Mutations in an antibody Fv directed at a type IV pilin

The target was a type IV pilin protein from Acidovorax: MAYPSYAEYIRRGHRAEARAGLLQAAQWLERAATATGTYPASGDFPTTLTKVPNDRYDIAYTPGAVPISTFTLKATRKGGQAGDKCGDYTLSHTGKRDNENLSGGATVADCWGK

The starting antibody Fv, with each chain numbered sequentially, was: VH: QVQLQESGPGLVKPSETLSLTCTVSGGSISSLGAAWGWIRQPPGKGLEWIGSIDVEVGSIYNPSLKSRVTISVDTSKNQFSLKMNSMTAADTAVYYCARFELFFSGDSDDSESVYLDYWGQGTLVTVSS VL: QSALTQPPSVSGAPGQRVAISCTGSSANIGADNDVHWYQQLPRTAPKLLIYGNSYRPSGVPDRFSGSQSGTSASLVITGLQPEDEADYFCQSNVGSNFDPVFGTGTKVTVL

The predicted pose of the binder on its target:
Amino acid sequence: MAYPSYAEYIRRGHRAEARAGLLQAAQWLERAATATGTYPASGDFPTTLTKVPNDRYDIAYTPGAVPISTFTLKATRKGGQAGDKCGDYTLSHTGKRDNENLSGGATVADCWGK
Amino acid sequence: QVQLQESGPGLVKPSETLSLTCTVSGGSISSLGAAWGWIRQPPGKGLEWIGSIDVEVGSIYNPSLKSRVTISVDTSKNQFSLKMNSMTAADTAVYYCARFELFFSGDSDDSESVYLDYWGQGTLVTVSS
Amino acid sequence: QSALTQPPSVSGAPGQRVAISCTGSSANIGADNDVHWYQQLPRTAPKLLIYGNSYRPSGVPDRFSGSQSGTSASLVITGLQPEDEADYFCQSNVGSNFDPVFGTGTKVTVL
């Protein structure tokens, strides 16, 4: 079995950081909602959860209308990741995993898979 | 935000070795996919890539300079360095350190390039007898 | 390897459009390597302006745009401003290690 190219290894590593960041942010939101009965307002979302280790994605939290019972988290690619075929990652309050701006025949399943 | 700062002597005698250090702050020198390297610019002239080092992969050098250049990294200090032997007047230039990044376009396996997203402020090195 | 060729200078009045060409070869731009652009204001370090042919980093105004075709690339500045007076360098890659290769540089003068 041939090794993945170094570039592919790096690209996949950045994608994994986006997915982990979204899941971590979603876990935080669920804990907050358990304590208060609704998801937080956008101003209460921690700035530490908007970043990933290598700064190739920014995570944004978009709450639904008051009383806040829905949300969408989005990891938007940037820097060298801006052209990546998996585009931007999204995760909703229902646990739905999705991607925006897919290209090059990429699928949500592959981008969220191994 | 990542910042880079060059340090080292501004004056080098002919035939001696230049030694420069670049200190990285606001990010880790071991950052995934980053390489760290040196570019020089003679006064009033263009840019020349000297070489770069990736902590995981190692160093690459401009073939025209390779015989007298060494780039190394010290991860414990978050620094990397340049040594250039046998300096001459033609080596007088502003020396910049920079972060080298991969750009991925479309198909991941065949579409990448290297660009420089953060630069140091530069340090003038004069080679004078 | 060979530098990428740029015109030594271009000029325009405020509000006008200027374009800077970057001409390479089959070994660099023509080998499906992207083109990146740097702005160097007087007595300062270069700063990333355009990467991946046409992407702008945060903080770069949309009056700067880039494109690539064949063995050449172009940087376009619309609505030219006095602060755009600087040197501009293109950069691509060559070989299997993606060695950076810079253009010869273009001085933009705002009249």
């Amino acid at each position: 079995m041939a090794y993945p190219s170094y570039a592919e290894y790096i690209r996949r590593g950045h994608r994994a950081e986006a997915r982990a960041g979204l899941l971590q942010a979603a876990q935080w939101l669920e804990r907050a909602a358990t304590a208060t009965g609704t998801y937080p307002a956008s101003g209460d979302f921690p700035t530490t959860l908007t970043k990933v280790p290598n700064d190739r994605y920014d995570i944004a939290y978009t709450p639904g209308a008051v009383p806040i019972s829905t949300f969408t988290l989005k990891a938007t690619r940037k820097g060298g990741q801006a052209g990546d075929k998996c585009g931007d990652y999204t995760l909703s309050h229902t646990g739905k995993r999705d991607n925006e701006n897919l290209s090059g025949g990429a699928t949500v399943a592959d981008c969220w898979g191994k | 935000q990542v910042q880079l700062q060059e340090s080292g002597p501004g004056l080098v005698k002919p035939s001696e070795t230049l030694s420069l250090t670049c200190t990285v702050s606001g990010g880790s020198i071991s950052s995934l996919g980053a390489a760290w390297g040196w570019i020089r610019q003679p006064p009033g002239k263009g840019l020349e890539w000297i070489g770069s080092i990736d902590v995981e992969v190692g160093s690459i050098y401009n073939p025209s300079l390779k015989s007298r250049v060494t780039i190394s990294v010290d991860t414990s200090k978050n620094q990397f360095s340049l040594k250039m032997n046998s300096m001459t007047a033609a080596d007088t230039a502003v020396y910049y350190c920079a972060r080298f990044e991969l750009f991925f376009s479309g198909d991941s396996d065949d579409s990448e390039s290297v660009y420089l997203d953060y630069w140091g402020q530069g340090t003038l090195v004069t080679v004078s007898s | 390897q060979s530098a990428l060729t740029q015109p030594p200078s271009v000029s325009g009045a405020p509000g006008q459009r200027v374009a800077i060409s970057c001409t390479g070869s089959s070994a660099n731009i023509g080998a499906d390597n992207d083109v990146h652009w740097y702005q160097q204001l007087p007595r300062t370090a270069p700063k990333l302006l355009i990467y991946g042919n046409s992407y702008r980093p945060s903080g770069v105004p949309d009056r700067f745009s880039g494109s690539q075709s064949g063995t050449s690339a172009s940087l376009v500045i619309t609505g030219l401003q006095p602060e755009d007076e600087a040197d501009y360098f293109c950069q691509s890659n060559v070989g299997s290690n993606f060695d950076p290769v810079f253009g010869t540089g273009t001085k933009v003068t705002v009249l």

All structures and binding changes described here were predicted by computation, not observed in experiments.

Round 1 applied heavy-chain E101A+F103T, removing a charge and an aromatic ring from CDR-H3. The starting design could not be placed reliably on the pilin, so the old residues had no assignable contacts. The variant was a poorer predicted binder. Its placement was also uncertain, leaving the loss unexplained, and the starting design remained the template.

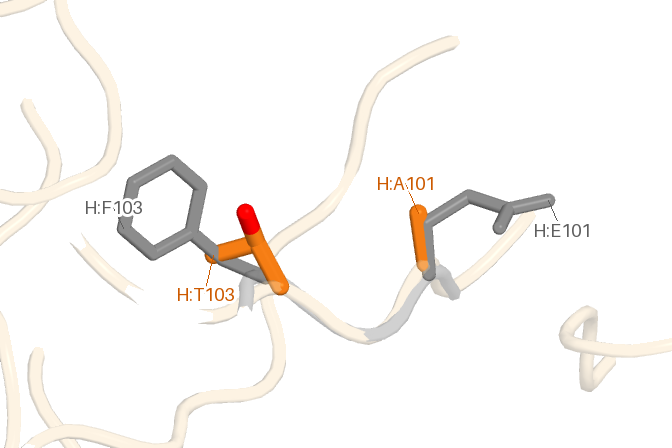
Heavy-chain E101A+F103T, with the old binder laid onto the new pose, old side chains gray and new ones orange; target residues, blue in other close-ups, are too distant to appear. Each close-up shows one of several predicted models, with close polar atoms joined by dashes; a bond that most other predictions lack is treated as absent in the text.

Round 2 tried heavy-chain L102F+F103I, moving the ring one position earlier between two residues with no known partners. This was expected to reduce affinity. No dependable binding mode emerged to show why.

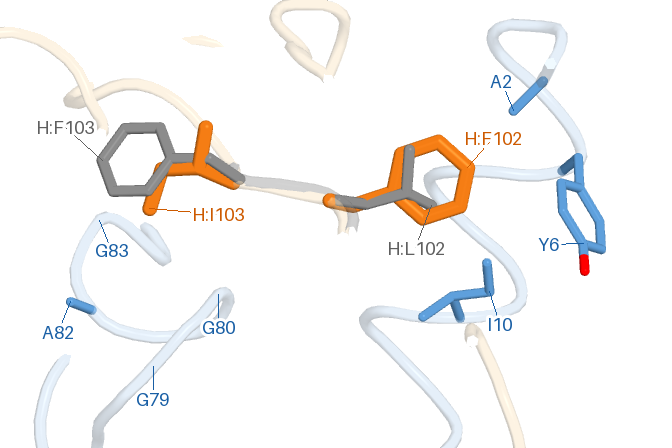
Heavy-chain L102F+F103I near target Tyr6, Ile10, Gly79 and Gly80.

In round 3, heavy-chain D54L+F103S made a CDR-H2 position hydrophobic and a CDR-H3 position small and polar, again with no known contacts to lose. The pair was predicted to be damaging, and the complex stayed unresolved. Every variant so far had lost heavy-chain Phe103, which hinted that its ring was useful, although it was never changed alone.

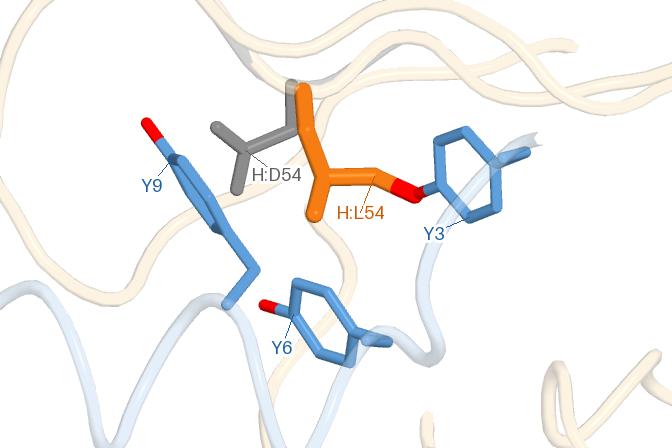
Heavy-chain D54L near target Tyr3, Tyr6 and Tyr9, with the old binder laid onto the new pose.

Round 4 introduced heavy-chain L32K+D54L, pairing the same leucine with a lysine in CDR-H1. Neither old residue had defined contacts. These mutations were expected to enhance affinity greatly, and the variant became the template. A clear binding mode now appeared, in which Leu54 lay against target Tyr3 and Tyr6, while Lys32 only grazed target Tyr6, Tyr9 and Ile10. Leucine probably suited this aromatic patch better than aspartate, which is costly to strip of water. Yet D54L had not been enough in round 3, so the lysine or the retained Phe103 may also have mattered.

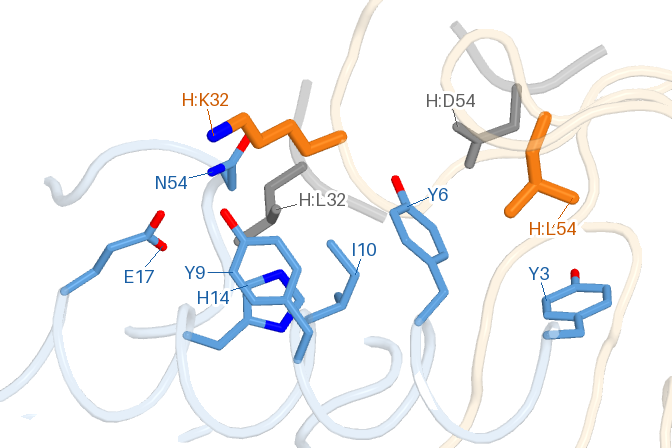
Heavy-chain L32K+D54L with target Tyr3, Tyr6, Tyr9 and Ile10.

Round 5 combined heavy-chain D109E + light-chain F98M. Asp109 had formed salt bridges with target Arg15 and Lys85 and a backbone hydrogen bond with Arg11, but sat near the like charge of target Glu8. Phe98, in CDR-L3, had no persistent contact. The result was a better predicted binder and was carried forward. Met98 rested against target Tyr3. Glu109 made no stable contact in this model, but neighbouring heavy-chain Asp110 gained a salt bridge with target Arg11 and packing against Arg11 and Lys85. Heavy-chain Gly106 lost a hydrogen bond to target Ser103. The benefit could have come from the flexible methionine, the rearranged acidic loop, or both.

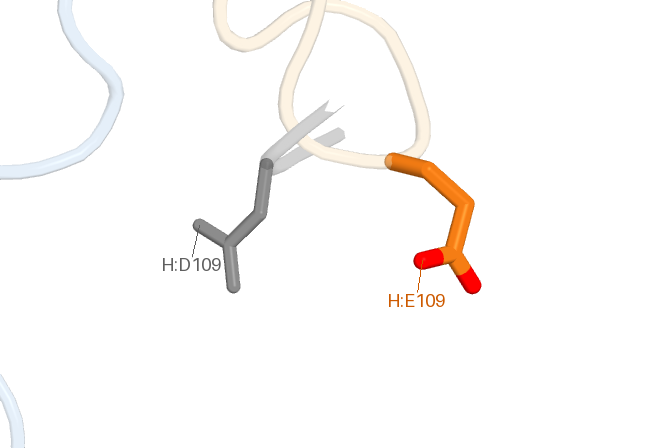
Heavy-chain D109E, with the old binder laid onto the new pose and no target residue near enough to draw.

Round 6 made heavy-chain A34F+F104Y. Ala34, in CDR-H1, had no regular partner, whereas Phe104, in CDR-H3, nestled against target Ala7, Ile10 and Arg11 and hydrogen-bonded backbone to backbone with Gly80 and Asp84. The pair was predicted to be severely damaging, and the antibody no longer had a well-defined position. A bulky ring at position 34 may have crowded the loops, but this round could not separate that from the added hydroxyl.

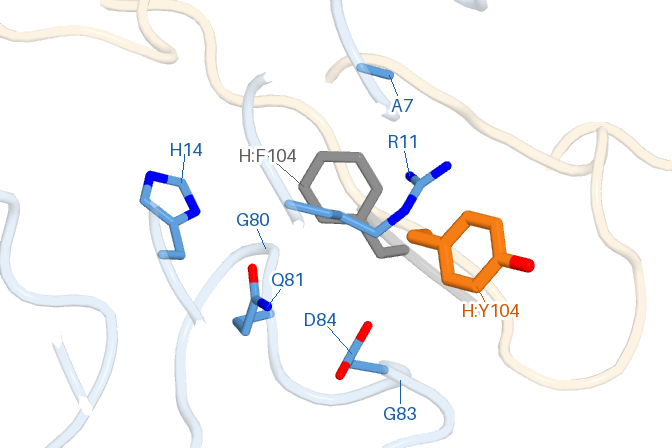
Heavy-chain F104Y among target Arg11, His14, Gly80, Gln81 and Asp84.

Round 7 altered CDR-H3 with heavy-chain G106Q+D110H. Gly106 had shared a main-chain hydrogen bond with target Gly83, and Asp110 had formed salt bridges with target Arg11, Arg15 and Lys85. The mutations were expected to reduce affinity sharply. No reliable complex remained. Plausibly the loop needed glycine's flexibility, or the basic cluster needed its countercharge.

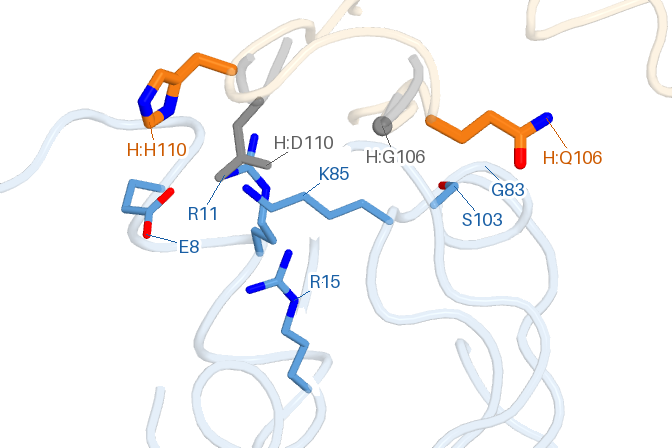
Heavy-chain G106Q+D110H with target Arg11, Arg15, Gly83 and Lys85.

Round 8 turned to light-chain Y51N+Y55W. Framework Tyr51 had leaned on target Gly79 and hydrogen-bonded to its backbone, while Tyr55, in CDR-L2, touched target Ala82. The variant was a poorer predicted binder. Trp55 kept the Ala82 contact, but Asn51 scarcely reached Gly79, and heavy-chain Leu102 lost contact with target Tyr3. Asparagine was probably too short to replace the tyrosine.

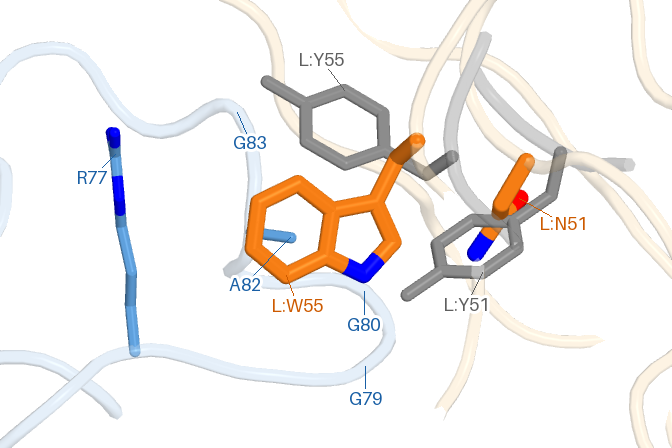
Light-chain Y51N+Y55W beside target Arg77, Gly79, Gly80 and Ala82.

Round 9 tested heavy-chain K32G+F104L. Lys32 had only brushed target Tyr6, Tyr9, Ile10 and Asn54, while the Phe104 ring lay against the target helix at Ala7, Ile10 and Arg11. This was a far poorer predicted binder, with no settled placement. Leucine may have filled the ring's space inadequately, or glycine may have loosened CDR-H1.

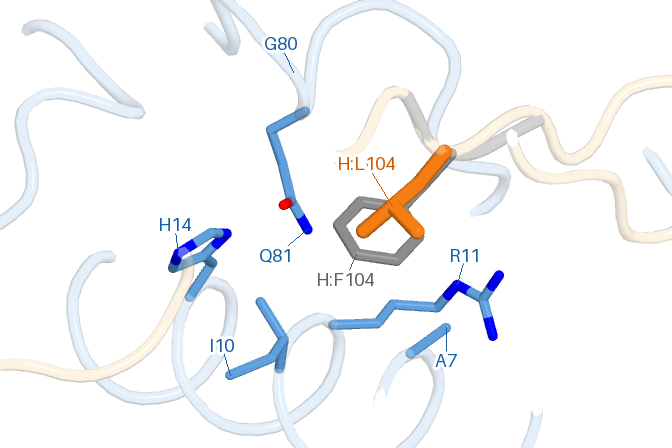
Heavy-chain F104L near target Ala7, Ile10, Arg11 and His14.

Round 10 paired heavy-chain L54D + light-chain Y51L. Leu54 had contacted target Tyr3 and Tyr6, and Tyr51 had held target Gly79. The combination was predicted to be highly damaging. The antibody shifted, Asp54 retained only a glancing contact with Tyr6, and Leu51 touched Gly79 without a hydrogen bond. Heavy-chain Arg99 also came near the like charge of target Arg56. The loss was consistent with a hydrophobic preference at position 54, though the missing tyrosine hydroxyl may have contributed.

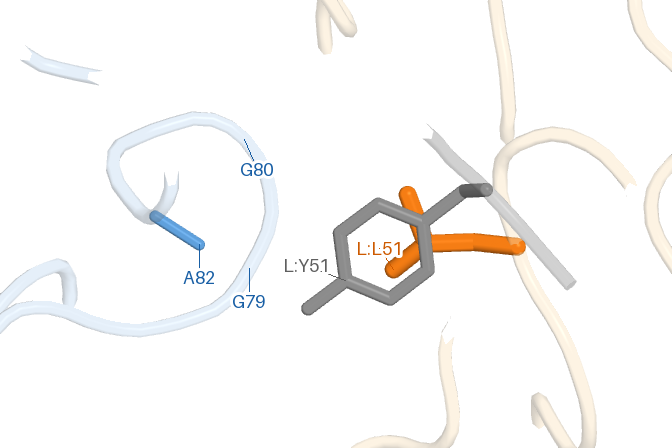
Light-chain Y51L beside target Gly79, Gly80 and Ala82.

In round 11, heavy-chain S105T+S108D changed two CDR-H3 serines. Ser105 had lightly touched target Arg11 and Gly83, and Ser108 had skimmed target Gly104. The mutations were expected to reduce affinity substantially. The new residues made the same faint contacts, which therefore did not explain the result.

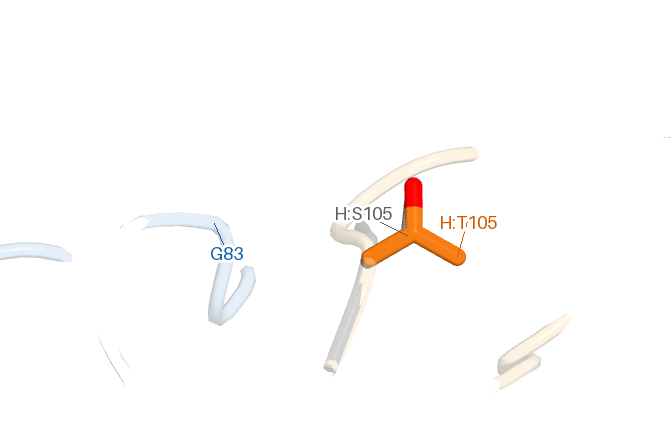
Heavy-chain S105T next to target Gly83.

Round 12 brought together heavy-chain F103T + light-chain N97R. Phe103 had covered target Gly80, and Asn97, in CDR-L3, had just reached target Tyr3. The variant was a much poorer predicted binder and could not be positioned with any assurance. Glycine exposes a flat stretch of backbone that suits an aromatic ring, so losing that fit was a plausible cause, in line with rounds 1 to 3. An effect of the arginine could not be excluded.

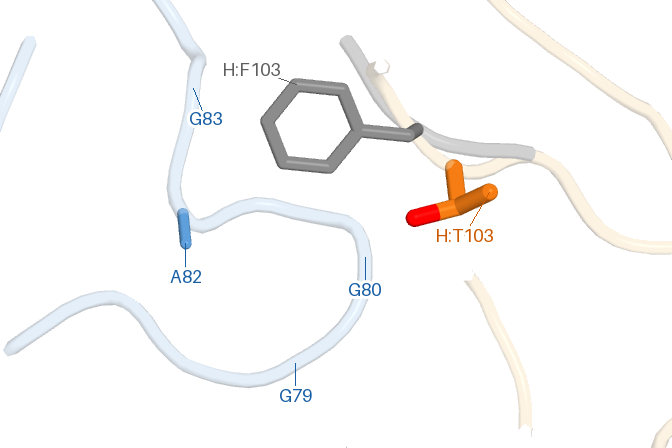
Heavy-chain F103T by target Gly79, Gly80, Ala82 and Gly83.

Round 13 used heavy-chain G106Y+S111V, at CDR-H3 residues that had made backbone hydrogen bonds with target Gly83 and Arg11, respectively. The pair was predicted to be very damaging, and the defined binding mode disappeared. As in round 7, a side chain at position 106 may have hindered the close approach of the two backbones.

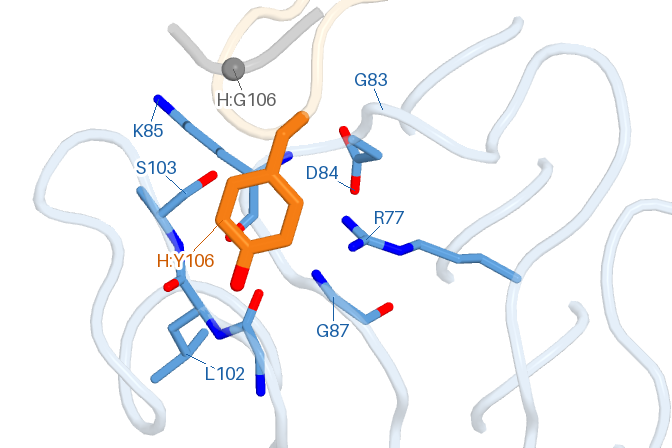
Heavy-chain G106Y laid onto the earlier design's pose, near target Gly83, Asp84, Lys85 and Ser103.

Round 14 made heavy-chain F104Y+E112D. Phe104 had lain between the target helix and the loop bearing Gly80 and Asp84, while Glu112, also in CDR-H3, had touched target Ala7 and formed a salt bridge with Arg11. The mutations were predicted to be advantageous, and the variant became the template. Tyr104 hydrogen-bonded to target His14 and Gln81, packed against these and Arg11, Gly83 and Asp84, and kept the backbone bond to Gly80. Asp112 preserved the salt bridge. The antibody moved so that heavy-chain Lys32 engaged target Gly13 and Glu17, while some contacts with target Tyr3 and Tyr6 were lost. The hydroxyl probably helped by satisfying polar groups around the ring, although E112D may have shared the credit. In hindsight, A34F was the likelier problem in round 6.

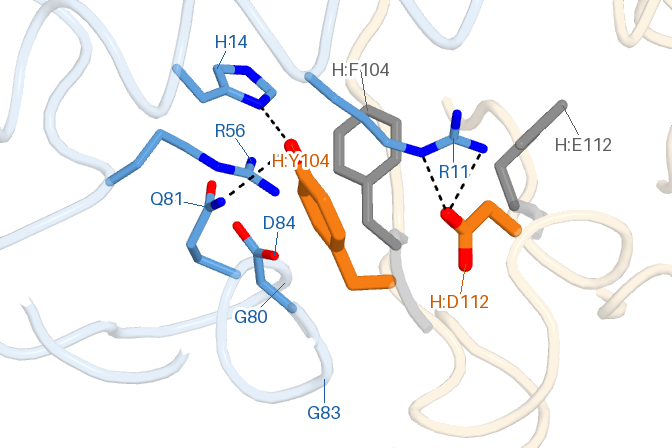
Heavy-chain F104Y+E112D with target Arg11, His14, Gly80, Gln81 and Asp84.

Round 15 tried heavy-chain S31T + light-chain N97G. Ser31, in CDR-H1, had marginal contacts with target Glu17, Pro53 and Asn54, as had Asn97 with target Tyr6. This was expected to reduce affinity greatly. Thr31 gained hydrogen bonds to target Asn54 and Arg56, but the antibody shifted. Heavy-chain Lys32 left target Gly13 and Glu17 for the same loop, and heavy-chain Arg99 approached Arg56. The new bonds apparently did not repay the displaced contacts and charge repulsion.

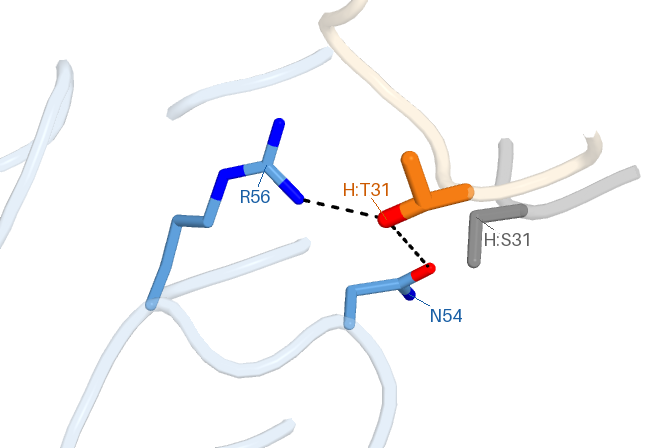
Heavy-chain S31T with target Asn54 and Arg56, the old binder laid onto the new pose.

Round 16 applied heavy-chain S59T+S113T, adding methyl groups to CDR-H2 and CDR-H3 serines that had no lasting target contact. The outcome was a far poorer predicted binder. Neither threonine engaged the pilin, yet heavy-chain Lys32 lost its hold on target Glu17, and heavy-chain Gly33 lost a backbone hydrogen bond with target His14. The branched side chains may have acted indirectly, by reshaping the loops.

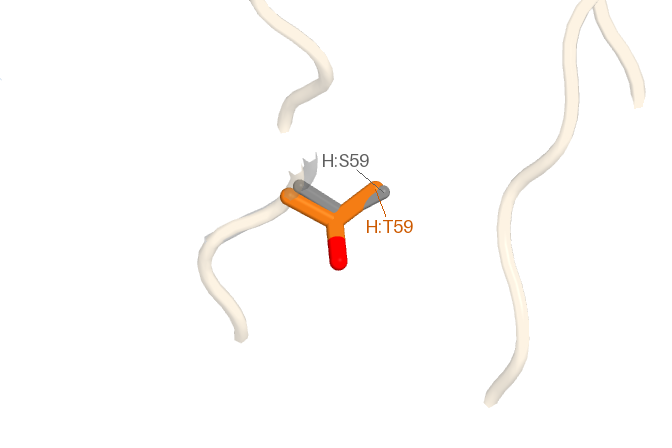
Heavy-chain S59T, with the old binder laid onto the new pose and no target residue within drawing range.

The best design was the template from round 14, carrying heavy-chain L32K+D54L+F104Y+D109E+E112D and light-chain F98M. It was a far better predicted binder than the starting design, although its interface was modelled with only moderate certainty. Its sequence was: VH: QVQLQESGPGLVKPSETLSLTCTVSGGSISSKGAAWGWIRQPPGKGLEWIGSILVEVGSIYNPSLKSRVTISVDTSKNQFSLKMNSMTAADTAVYYCARFELFYSGDSEDSDSVYLDYWGQGTLVTVSS VL: QSALTQPPSVSGAPGQRVAISCTGSSANIGADNDVHWYQQLPRTAPKLLIYGNSYRPSGVPDRFSGSQSGTSASLVITGLQPEDEADYFCQSNVGSNMDPVFGTGTKVTVL

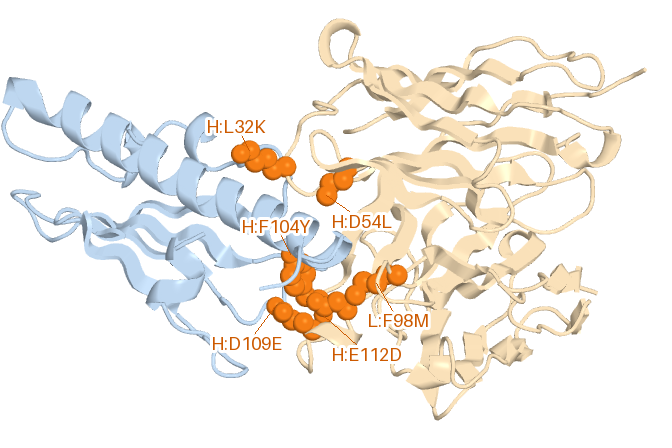
The final complex, with the target pale blue, the binder pale orange and side chains that differ from the start as orange spheres.

Overall, the predictions favored an aromatic residue at heavy-chain position 104, preferably tyrosine, linking target Arg11 and His14 to the loop from Gly80 to Asp84. They favored a hydrophobic side chain at heavy-chain position 54 against target Tyr6, Tyr9 and Ile10, with heavy-chain Val57, Ile60 and Leu102 and light-chain Met98 covering more of that helix, and heavy-chain Lys32 lying along target Gly13 and Glu17. Acidic CDR-H3 residues matched the target's basic groups. In the final model, heavy-chain Glu109 formed salt bridges with target Arg11, Arg15 and Lys85, heavy-chain Asp112 with target Arg11, and heavy-chain Glu101 with target Arg56.

The predictions also favored keeping heavy-chain Phe103 and Gly106 and light-chain Tyr51, which had met the target's glycine-rich loop. They disfavored variants with aspartate at heavy-chain position 54, bulk at 34, loss of the acid at 110, or seemingly mild serine-to-threonine changes in the heavy-chain loops. Because mutations always came in pairs, each of these single-position preferences remained an inference.